The target was a bacterial protein containing a rubrerythrin diiron-binding domain, and the sequence used may represent only one domain of it. The site was largely helical, combining hydrophobic and aromatic side chains with several acidic ones and a few loop residues.

Target sequence: MLKDYQMQLLGFLEQLEMEISNLYKLFAEQFPGHQDLWAEMSREELQHAEYVRTLKAFALSGHVTFDEKMTKTYTIRSIIDDIRDKYKKTENHQYSVVNALSFSLSLEQSIIEHKFYNYFSSNDPGAVLLINNIREETSAHESQVKKALDEEKKRTTVR

The starting design, an 89-residue minibinder: MSRIERDEAVIGAFIRDAREAVREMRARGSSPDEMMAELERLHRRALRLLPREVARRLIRISAVILKKEGGLTGREAEGIMERLRRVLQ

Computed backbone of the complex, before any changes:
């Protein structure tokens, strides 16, 4: 069974994925040179929010164990606050495409470093498939954004 | 065998059968609609063997299988998932 703290943490994790999706959608609208990259990542982050809801349902029915270790809700909330700050800057045209790519890279790396999706464990093959898919897509996002950032830095340097 | 273990075995069989069917249909050039029709058949079997809430979770898993094994785009897989949700109510 999930404890109240675990339920709260799962809620913030779902919210995090939704906030990332919203940010990437705005970046796609504001920075058309990478529109397809941002739009695909936005769709995938929205799917990740749905996967978190599904994994929570697996946990409530006893098919998944969620062990948050030492993770604190303020860790996830801090990332969400940072996303909202960057969202506002982008709406106000105070953010460049290099800033957006750099923040996106930092964001994907932060999800990897915190290992949020390593806290789920299961013998259920459906849950394992969902967890592995989130990890694989996050790794792909990090690689794709890193490549796009490197390309943008070359463009701005050369002019 | 516990209820959870029995459910997990049924889910495992669904995933194995869905992957096999989707891979075979992709190899022979089947359309996304043909893949959806076979997945609907497998989902109706799962609904007979599992609690409804557990069986409905497999719809999201089918979308993952379509994307990873079936060669469908994320958009195509999501579209089939939404259609499966409607017909499997």
């Amino acid at each position: 069974m999930l404890k109240d703290y675990q339920m709260q943490l799962l809620g913030f994790l779902e919210q995090l994925e939704m906030e990332i999706s919203n940010l990437y959608k705005l970046f796609a609208e504001q920075f058309p040179g990478h529109q397809d990259l941002w739009a695909e990542m936005s769709r995938e982050e929205l799917q990740h929010a749905e996967y978190v809801r599904t994994l929570k349902a697996f946990a409530l029915s006893g098919h998944v164990t969620f062990d948050e270790k030492m993770t604190k809700t303020y860790t996830i909330r801090s990332i969400i606050d940072d996303i909202r700050d960057k969202y506002k800057k982008t709406e106000n045209h105070q953010y460049s495409v290099v800033n957006a790519l750099s923040f996106s890279l930092s964001l994907e790396q932060s999800i990897i470093e915190h290992k949020f999706y390593n806290y789920f464990s299961s013998n259920d093959p459906g849950a394992v498939l969902l967890i592995n898919n989130i990890r694989e897509e996050t790794s792909a996002h990090e690689s794709q954004v890193k490549k796009a950032l490197d390309e943008e830095k070359k463009r701005t340097t050369v002019r | 065998m516990s209820r959870i273990e029995r459910d997990e075995a049924v889910i495992g069989a669904f995933i194995r059968d869905a992957r096999e069917a989707v891979r075979e249909m992709r190899a022979r050039g089947s359309s996304p609609d043909e893949m959806m029709a076979e997945l609907e058949r497998l989902h109706r079997r799962a609904l007979r063997l599992l609690p409804r809430e557990v069986a409905r979770r497999l719809i999201r898993i089918s979308a993952v299988i379509l994307k990873k094994e079936g060669g469908l785009t994320g958009r195509e897989a999501e579209g089939i998932m939404e259609r499966l949700r409607r017909v499997l109510q």

All structures and binding outcomes described here were computed, and none was measured experimentally.

In the starting model, helix 1 of the binder lay against target residues G62, H63 and N123 to P125. From helix 3, binder I61 and V64 packed into a patch including target Y51, L129 and L130, while binder R60, K67 and K68 paired with target glutamates. A loop and helix 4 added polar contacts. Each variant was made by mutating the best design so far.

## Variant 1: positions 8, 64 and 78

The first variant combined E to D at position 8, V to A at position 64 and E to K at position 78, and predicted binding was far weaker. Originally, binder E8 had rested on target N123 and D124, V64 on target Y51, L129 and N133, and the loop residue E78 had hydrogen-bonded to target Q47. The variant could not be placed reliably on the target, and the effects of two shortened side chains and a reversed charge could not be separated. The starting design was retained.

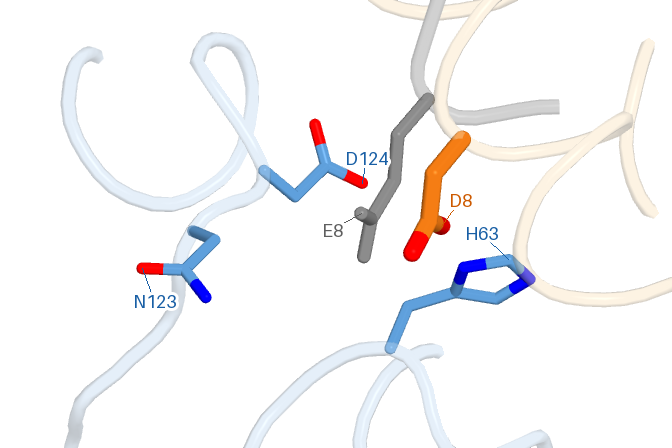
E to D at binder position 8, with the old side chain in gray, the new one in orange and target H63, N123 and D124 in blue. Throughout, dashed lines are the polar contacts of just the one model drawn; the description keeps to bonds found in a majority of the models.

## Variant 2: positions 4, 7 and 67

With I to Y at position 4, D to N at position 7 and K to R at position 67, predicted affinity fell sharply. Binder I4 had packed against target G62 and H63, D7 had grazed target H63, and K67 had formed salt bridges with target E44 and E137. No trustworthy model of the complex emerged to show which mutation was responsible, and all three were dropped.

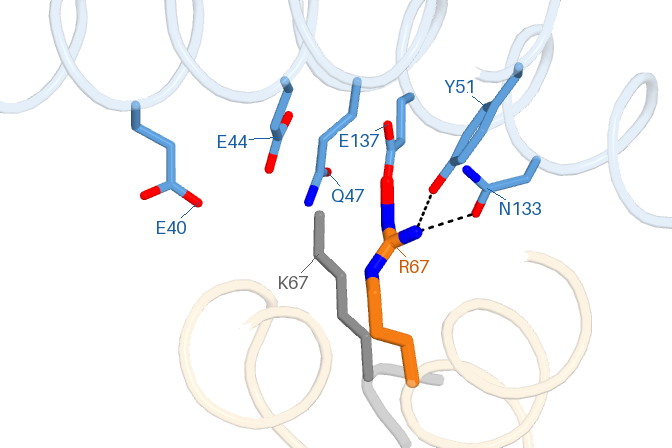
K to R at binder position 67, with target E44, Q47 and E137 among the residues shown.

## Variant 3: position 11

The single mutation I to L at position 11 made the modelled interaction much weaker and was discarded. In helix 1, I11 had packed on target P125, whereas the leucine variant had no dependable binding orientation. These side chains are equal in size but branch at different carbons, suggesting that shape mattered here.

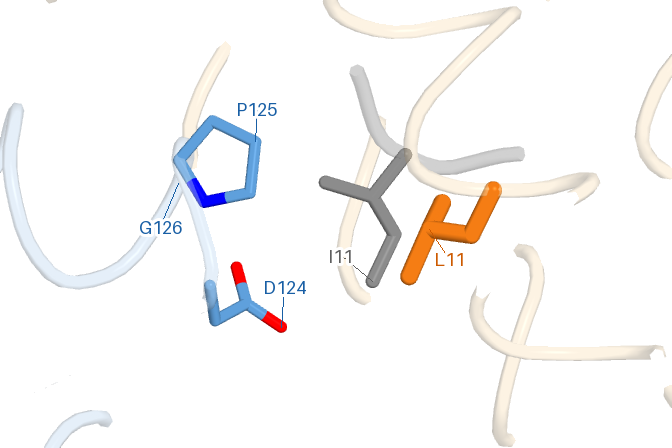
I to L at binder position 11, beside target D124, P125 and G126.

## Variant 4: positions 7, 63 and 74

A variant carrying D to E at position 7, A to V at position 63 and G to A at position 74 was predicted to bind far better. Binder E7, one methylene longer than aspartate, turned a glancing contact with target H63 into a hydrogen bond. In helix 3, V63 brushed target Q47 and Y51, where alanine had made no lasting contact. In the loop, G74 had only skimmed target Q47, but the A74 backbone hydrogen-bonded to target E40 and Q47.

Elsewhere, binder E8 gained a hydrogen bond to target H63 and I15 reached target L129, although binder K68 and E78 lost hydrogen bonds. The gain could not be assigned to one mutation from this comparison. All three were carried forward in the best design so far.

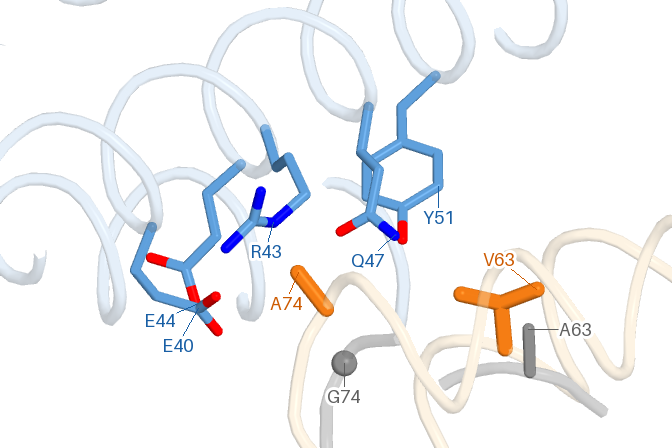
G to A at binder position 74 and A to V at position 63, with target E40, R43, E44, Q47 and Y51.

## Variant 5: position 74

Predicted binding was weaker after A to G at position 74, so alanine stayed. The backbone hydrogen bonds gave way to faint contacts with target E40, R43 and Q47. This reversal isolated a contribution from A74, perhaps because alanine restricts the backbone more than glycine and held the loop in a suitable shape.

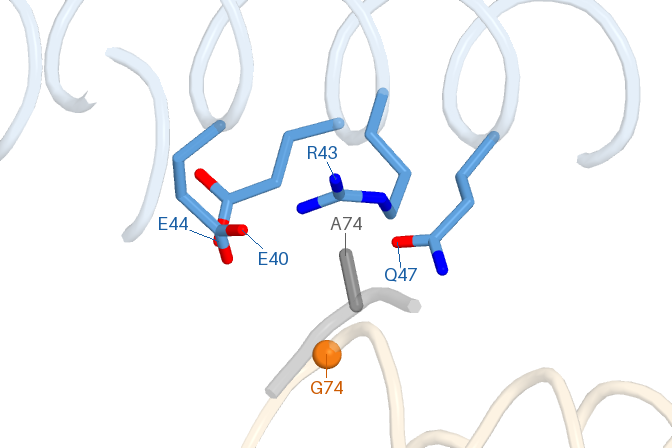
A to G at binder position 74, near target E40, R43, E44 and Q47.

## Variant 6: position 67

Changing K to E at position 67 lowered predicted affinity. From helix 3, the lysine had formed salt bridges with target E44 and E137 and a hydrogen bond with target Q47. Glutamate kept only a marginal contact with Q47. A negative charge near two target acids probably replaced attraction with repulsion, and K67 was kept.

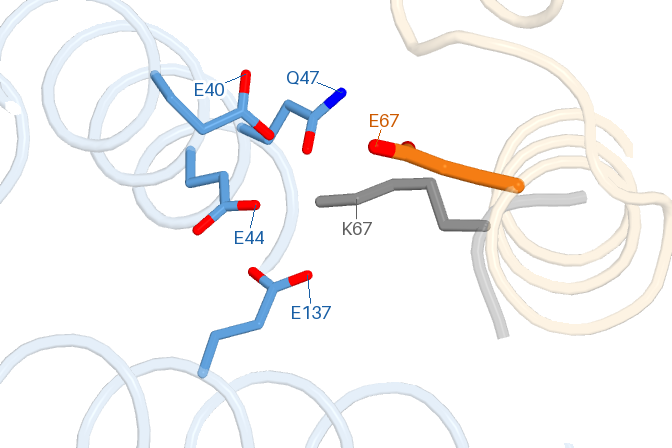
K to E at binder position 67, with target E40, E44, Q47 and E137.

## Variant 7: position 12

The mutation G to M at position 12 left predicted binding far weaker. This helix 1 glycine had scarcely met target P125, and methionine packed against it. However, binder I15 lost target L129, and K67 lost its packing and salt bridge with target E44. The added bulk may have shifted the binder at the expense of other contacts. Glycine was retained.

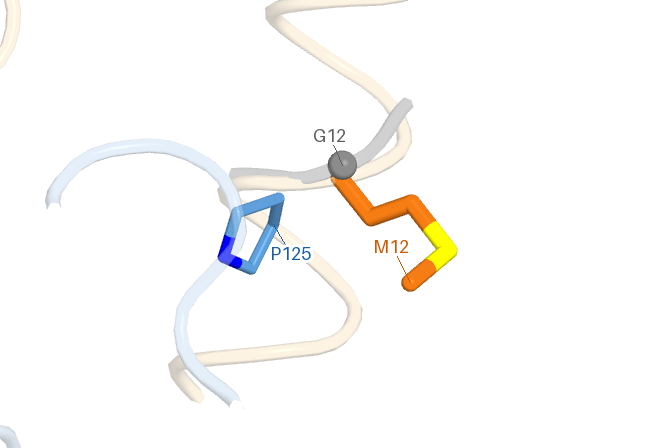
G to M at binder position 12, next to target P125.

## Variant 8: position 8

With E to H at position 8, the design was predicted to bind worse. Binder E8 had hydrogen-bonded to target H63 while lying close to the like-charged target D124. Histidine removed that charge conflict, hydrogen-bonded to D124 and packed along target N123 to P125. The bond to target H63 disappeared, as did packing of binder R57 on target A57, but this exchange of contacts did not clearly explain the result. E8 stayed.

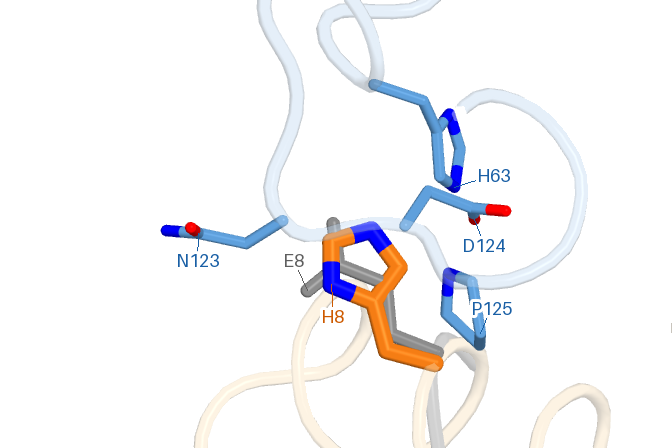
E to H at binder position 8, with target H63, N123, D124 and P125.

## Variant 9: positions 8, 60 and 67

Together, E to H at position 8, R to S at position 60 and K to Q at position 67 weakened the modelled interaction. Binder H8 packed on target H63 and D124. In helix 3, S60 gave up the arginine's salt bridge to target E50, but touched target Y51 and L130 and hydrogen-bonded to target T54. Neutral Q67 lost both of the lysine's salt bridges. Because H8 alone had already lowered predicted affinity, the effect of S60 or Q67 remained uncertain. None was kept.

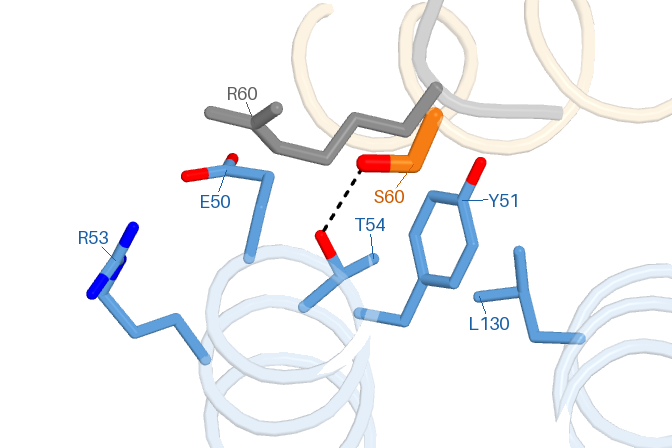
R to S at binder position 60, with target E50, Y51, R53, T54 and L130.

## Variant 10: position 64

Predicted affinity fell steeply with V to S at position 64, and valine was retained. It had packed against target Y51, L129 and N133, whereas the serine variant could not be positioned with confidence. A small polar side chain was probably a poor match for this largely hydrophobic patch. Variant 1 had also shortened this residue, consistent with a need for nonpolar bulk.

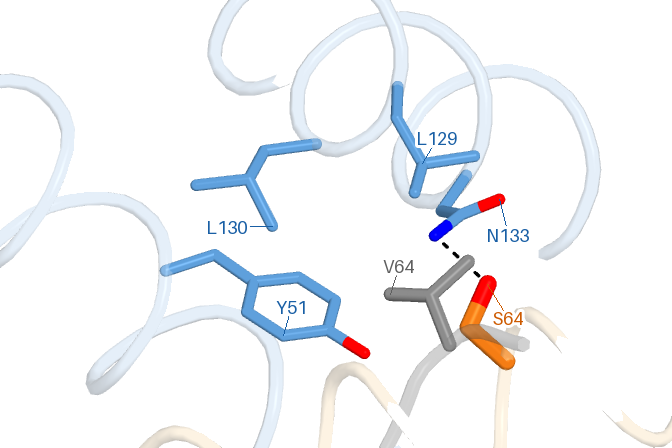
V to S at binder position 64, with target Y51, L129, L130 and N133.

## Variant 11: position 74

After A to H at position 74, the binder was predicted to bind worse. Histidine packed on target Q47 and hydrogen-bonded to it, but the backbone bond to target E40 was gone. Salt bridges from binder R60 to target E50 and from K67 to target E44 also disappeared. Alanine was kept, and its advantage over both glycine and histidine suggested that the loop suited a small side chain that limited flexibility.

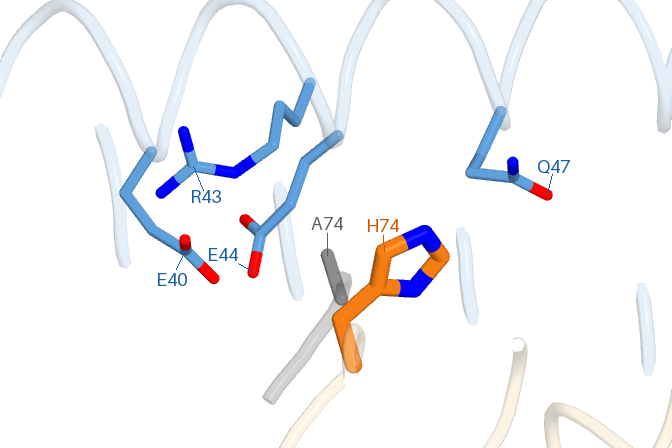
A to H at binder position 74, near target E40, R43, E44 and Q47.

## Variant 12: position 77

The mutation A to S at position 77 made predicted binding stronger. This loop alanine had made no persistent contact, whereas serine hydrogen-bonded to target Q47, and neighbouring binder E78 regained its own bond and packing there. The small hydroxyl group plausibly supplied a partner for the glutamine amide without crowding it. This variant became the best design so far.

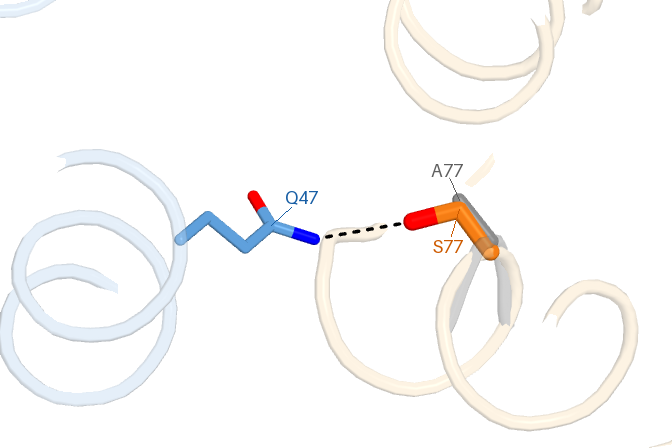
A to S at binder position 77, beside target Q47.

## Variant 13: positions 67, 68 and 78

Combining K to I at position 67, K to R at position 68 and E to T at position 78 made the modelled interaction far weaker. Binder K67 had paired with target E44 and E137, while K68 and E78 had hydrogen-bonded to target N133 and Q47, respectively. Losing the charge at position 67 may have contributed, but the new complex was too uncertain to interpret. The mutations were set aside.

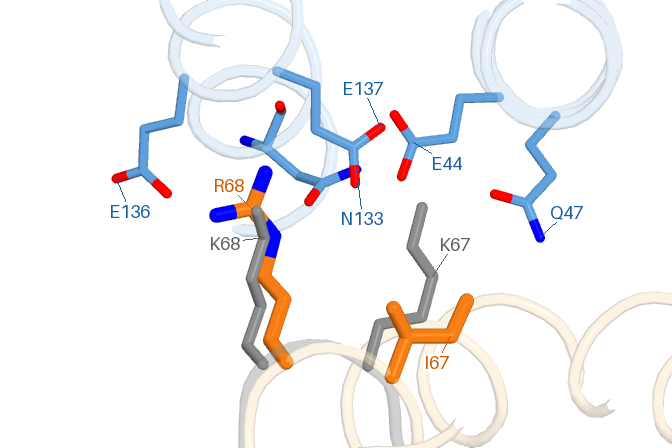
K to R at binder position 68 and K to I at position 67, superimposed on the earlier design's pose, with target E44, Q47, N133, E136 and E137.

## Variant 14: position 63

Predicted affinity was essentially unchanged by V to Y at position 63. Valine had lightly touched target Q47 and Y51, and the larger tyrosine packed on Q47. Binder R60 gained a hydrogen bond to the same residue, while binder E8, K67 and A74 each lost one to the target. Gains and losses may have cancelled, and V63 remained.

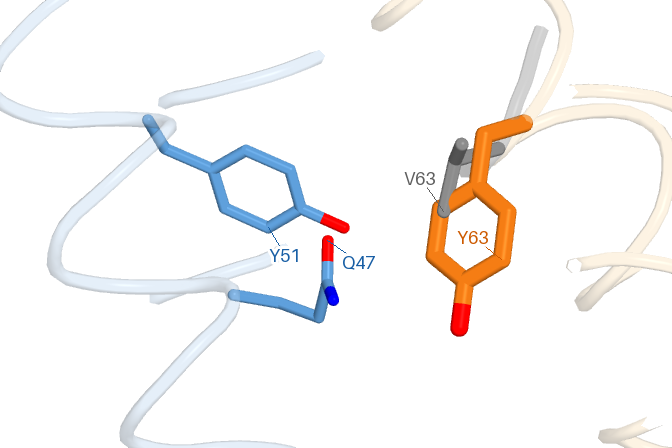
V to Y at binder position 63, with target Q47 and Y51.

## Variant 15: position 57

With R to S at position 57, the design was predicted to bind about as well as before. In helix 3, the arginine had lain across target T54, A57 and F58 and hydrogen-bonded to target S61. Serine retained only the F58 contact, although binder E7 gained packing on target H63 and I61 on target F58. The long side chain therefore seemed dispensable, but R57 stayed.

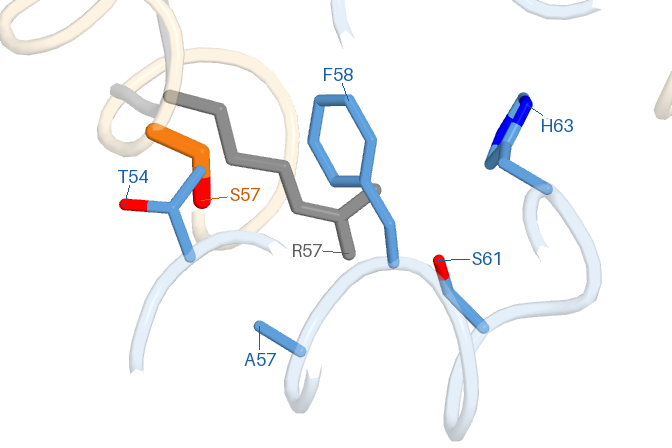
R to S at binder position 57, with target T54, A57, F58, S61 and H63.

## Variant 16: position 60

Changing R to P at position 60 raised predicted affinity greatly, and the mutation was carried forward. Arginine had packed on target E50 and Y51 and formed a salt bridge with E50. Proline instead packed on target Y51 and T54. Elsewhere, binder I11 gained contact with target F58, A74 packed on target E44, and E78 exchanged target Q47 for a salt bridge with target R43.

Proline often disrupts helices because it lacks a backbone amide hydrogen. Here its compact nonpolar ring may have let the binder settle more closely, outweighing the lost salt bridge. Serine had also reached target T54 in variant 9, but the accompanying mutations obscured its effect.

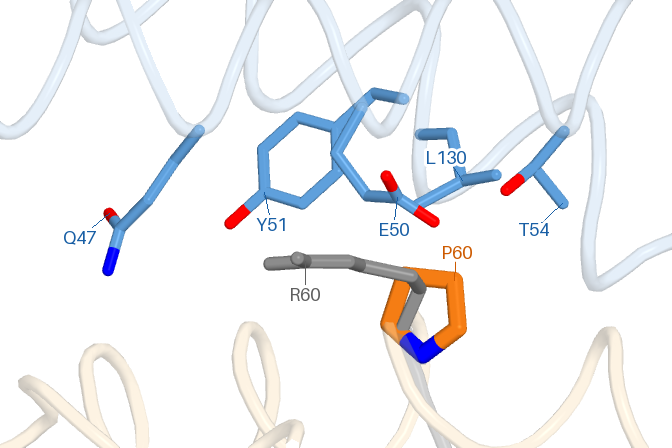
R to P at binder position 60, with target Q47, E50, Y51, T54 and L130.

## Variant 17: position 61

The modelled interaction became much weaker with I to F at position 61, so isoleucine was kept. From helix 3, it had packed on target G126, L129 and L130. Phenylalanine reached target F58 but left L129. Despite some new contacts elsewhere, binder I11 lost target F58 and E8 lost target H63. The aromatic ring was probably too large to fit without disturbing helix 1.

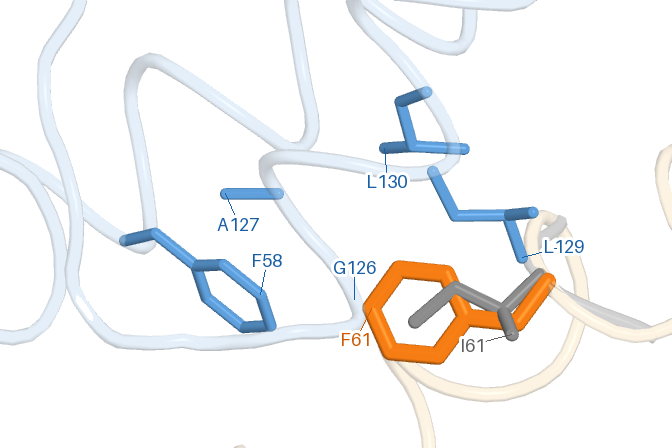
I to F at binder position 61, with target F58, G126, A127, L129 and L130.

## What the predictions favored

The best design overall was variant 16, which was predicted to bind far better than the start. It carried D to E at position 7, R to P at position 60, A to V at position 63, G to A at position 74 and A to S at position 77.

Final sequence: MSRIEREEAVIGAFIRDAREAVREMRARGSSPDEMMAELERLHRRALRLLPREVARRLIPISVVILKKEGGLTARESEGIMERLRRVLQ

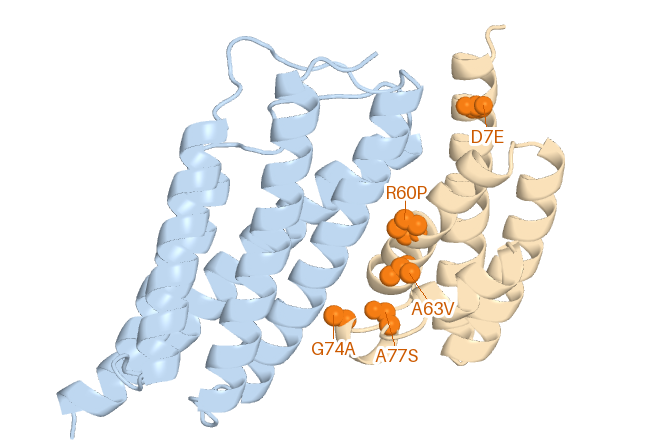
The final complex, with the target in pale blue, the binder in pale orange and side chains that differ from the start as orange spheres.

At the hydrophobic centre, the predictions favored compact nonpolar side chains: binder P60, I61 and V64 against target Y51, T54, L129 and L130. Along helix 1, they favored isoleucine at position 11, glycine at position 12 and glutamate at position 8. Binder E7 joined E8 in bonding to target H63, although its contribution was never isolated.

At the polar part of the site, the predictions favored lysine at position 67 for target E44 and E137, alanine at position 74 with its backbone bonded to target E40, and serine at position 77 for target Q47. Binder positions 57 and 63 each tolerated a very different side chain. The changes to avoid were extra bulk at positions 12, 61 and 74, altered branching at 11, a small polar residue at 64, a negative charge at 67 and glycine at 74.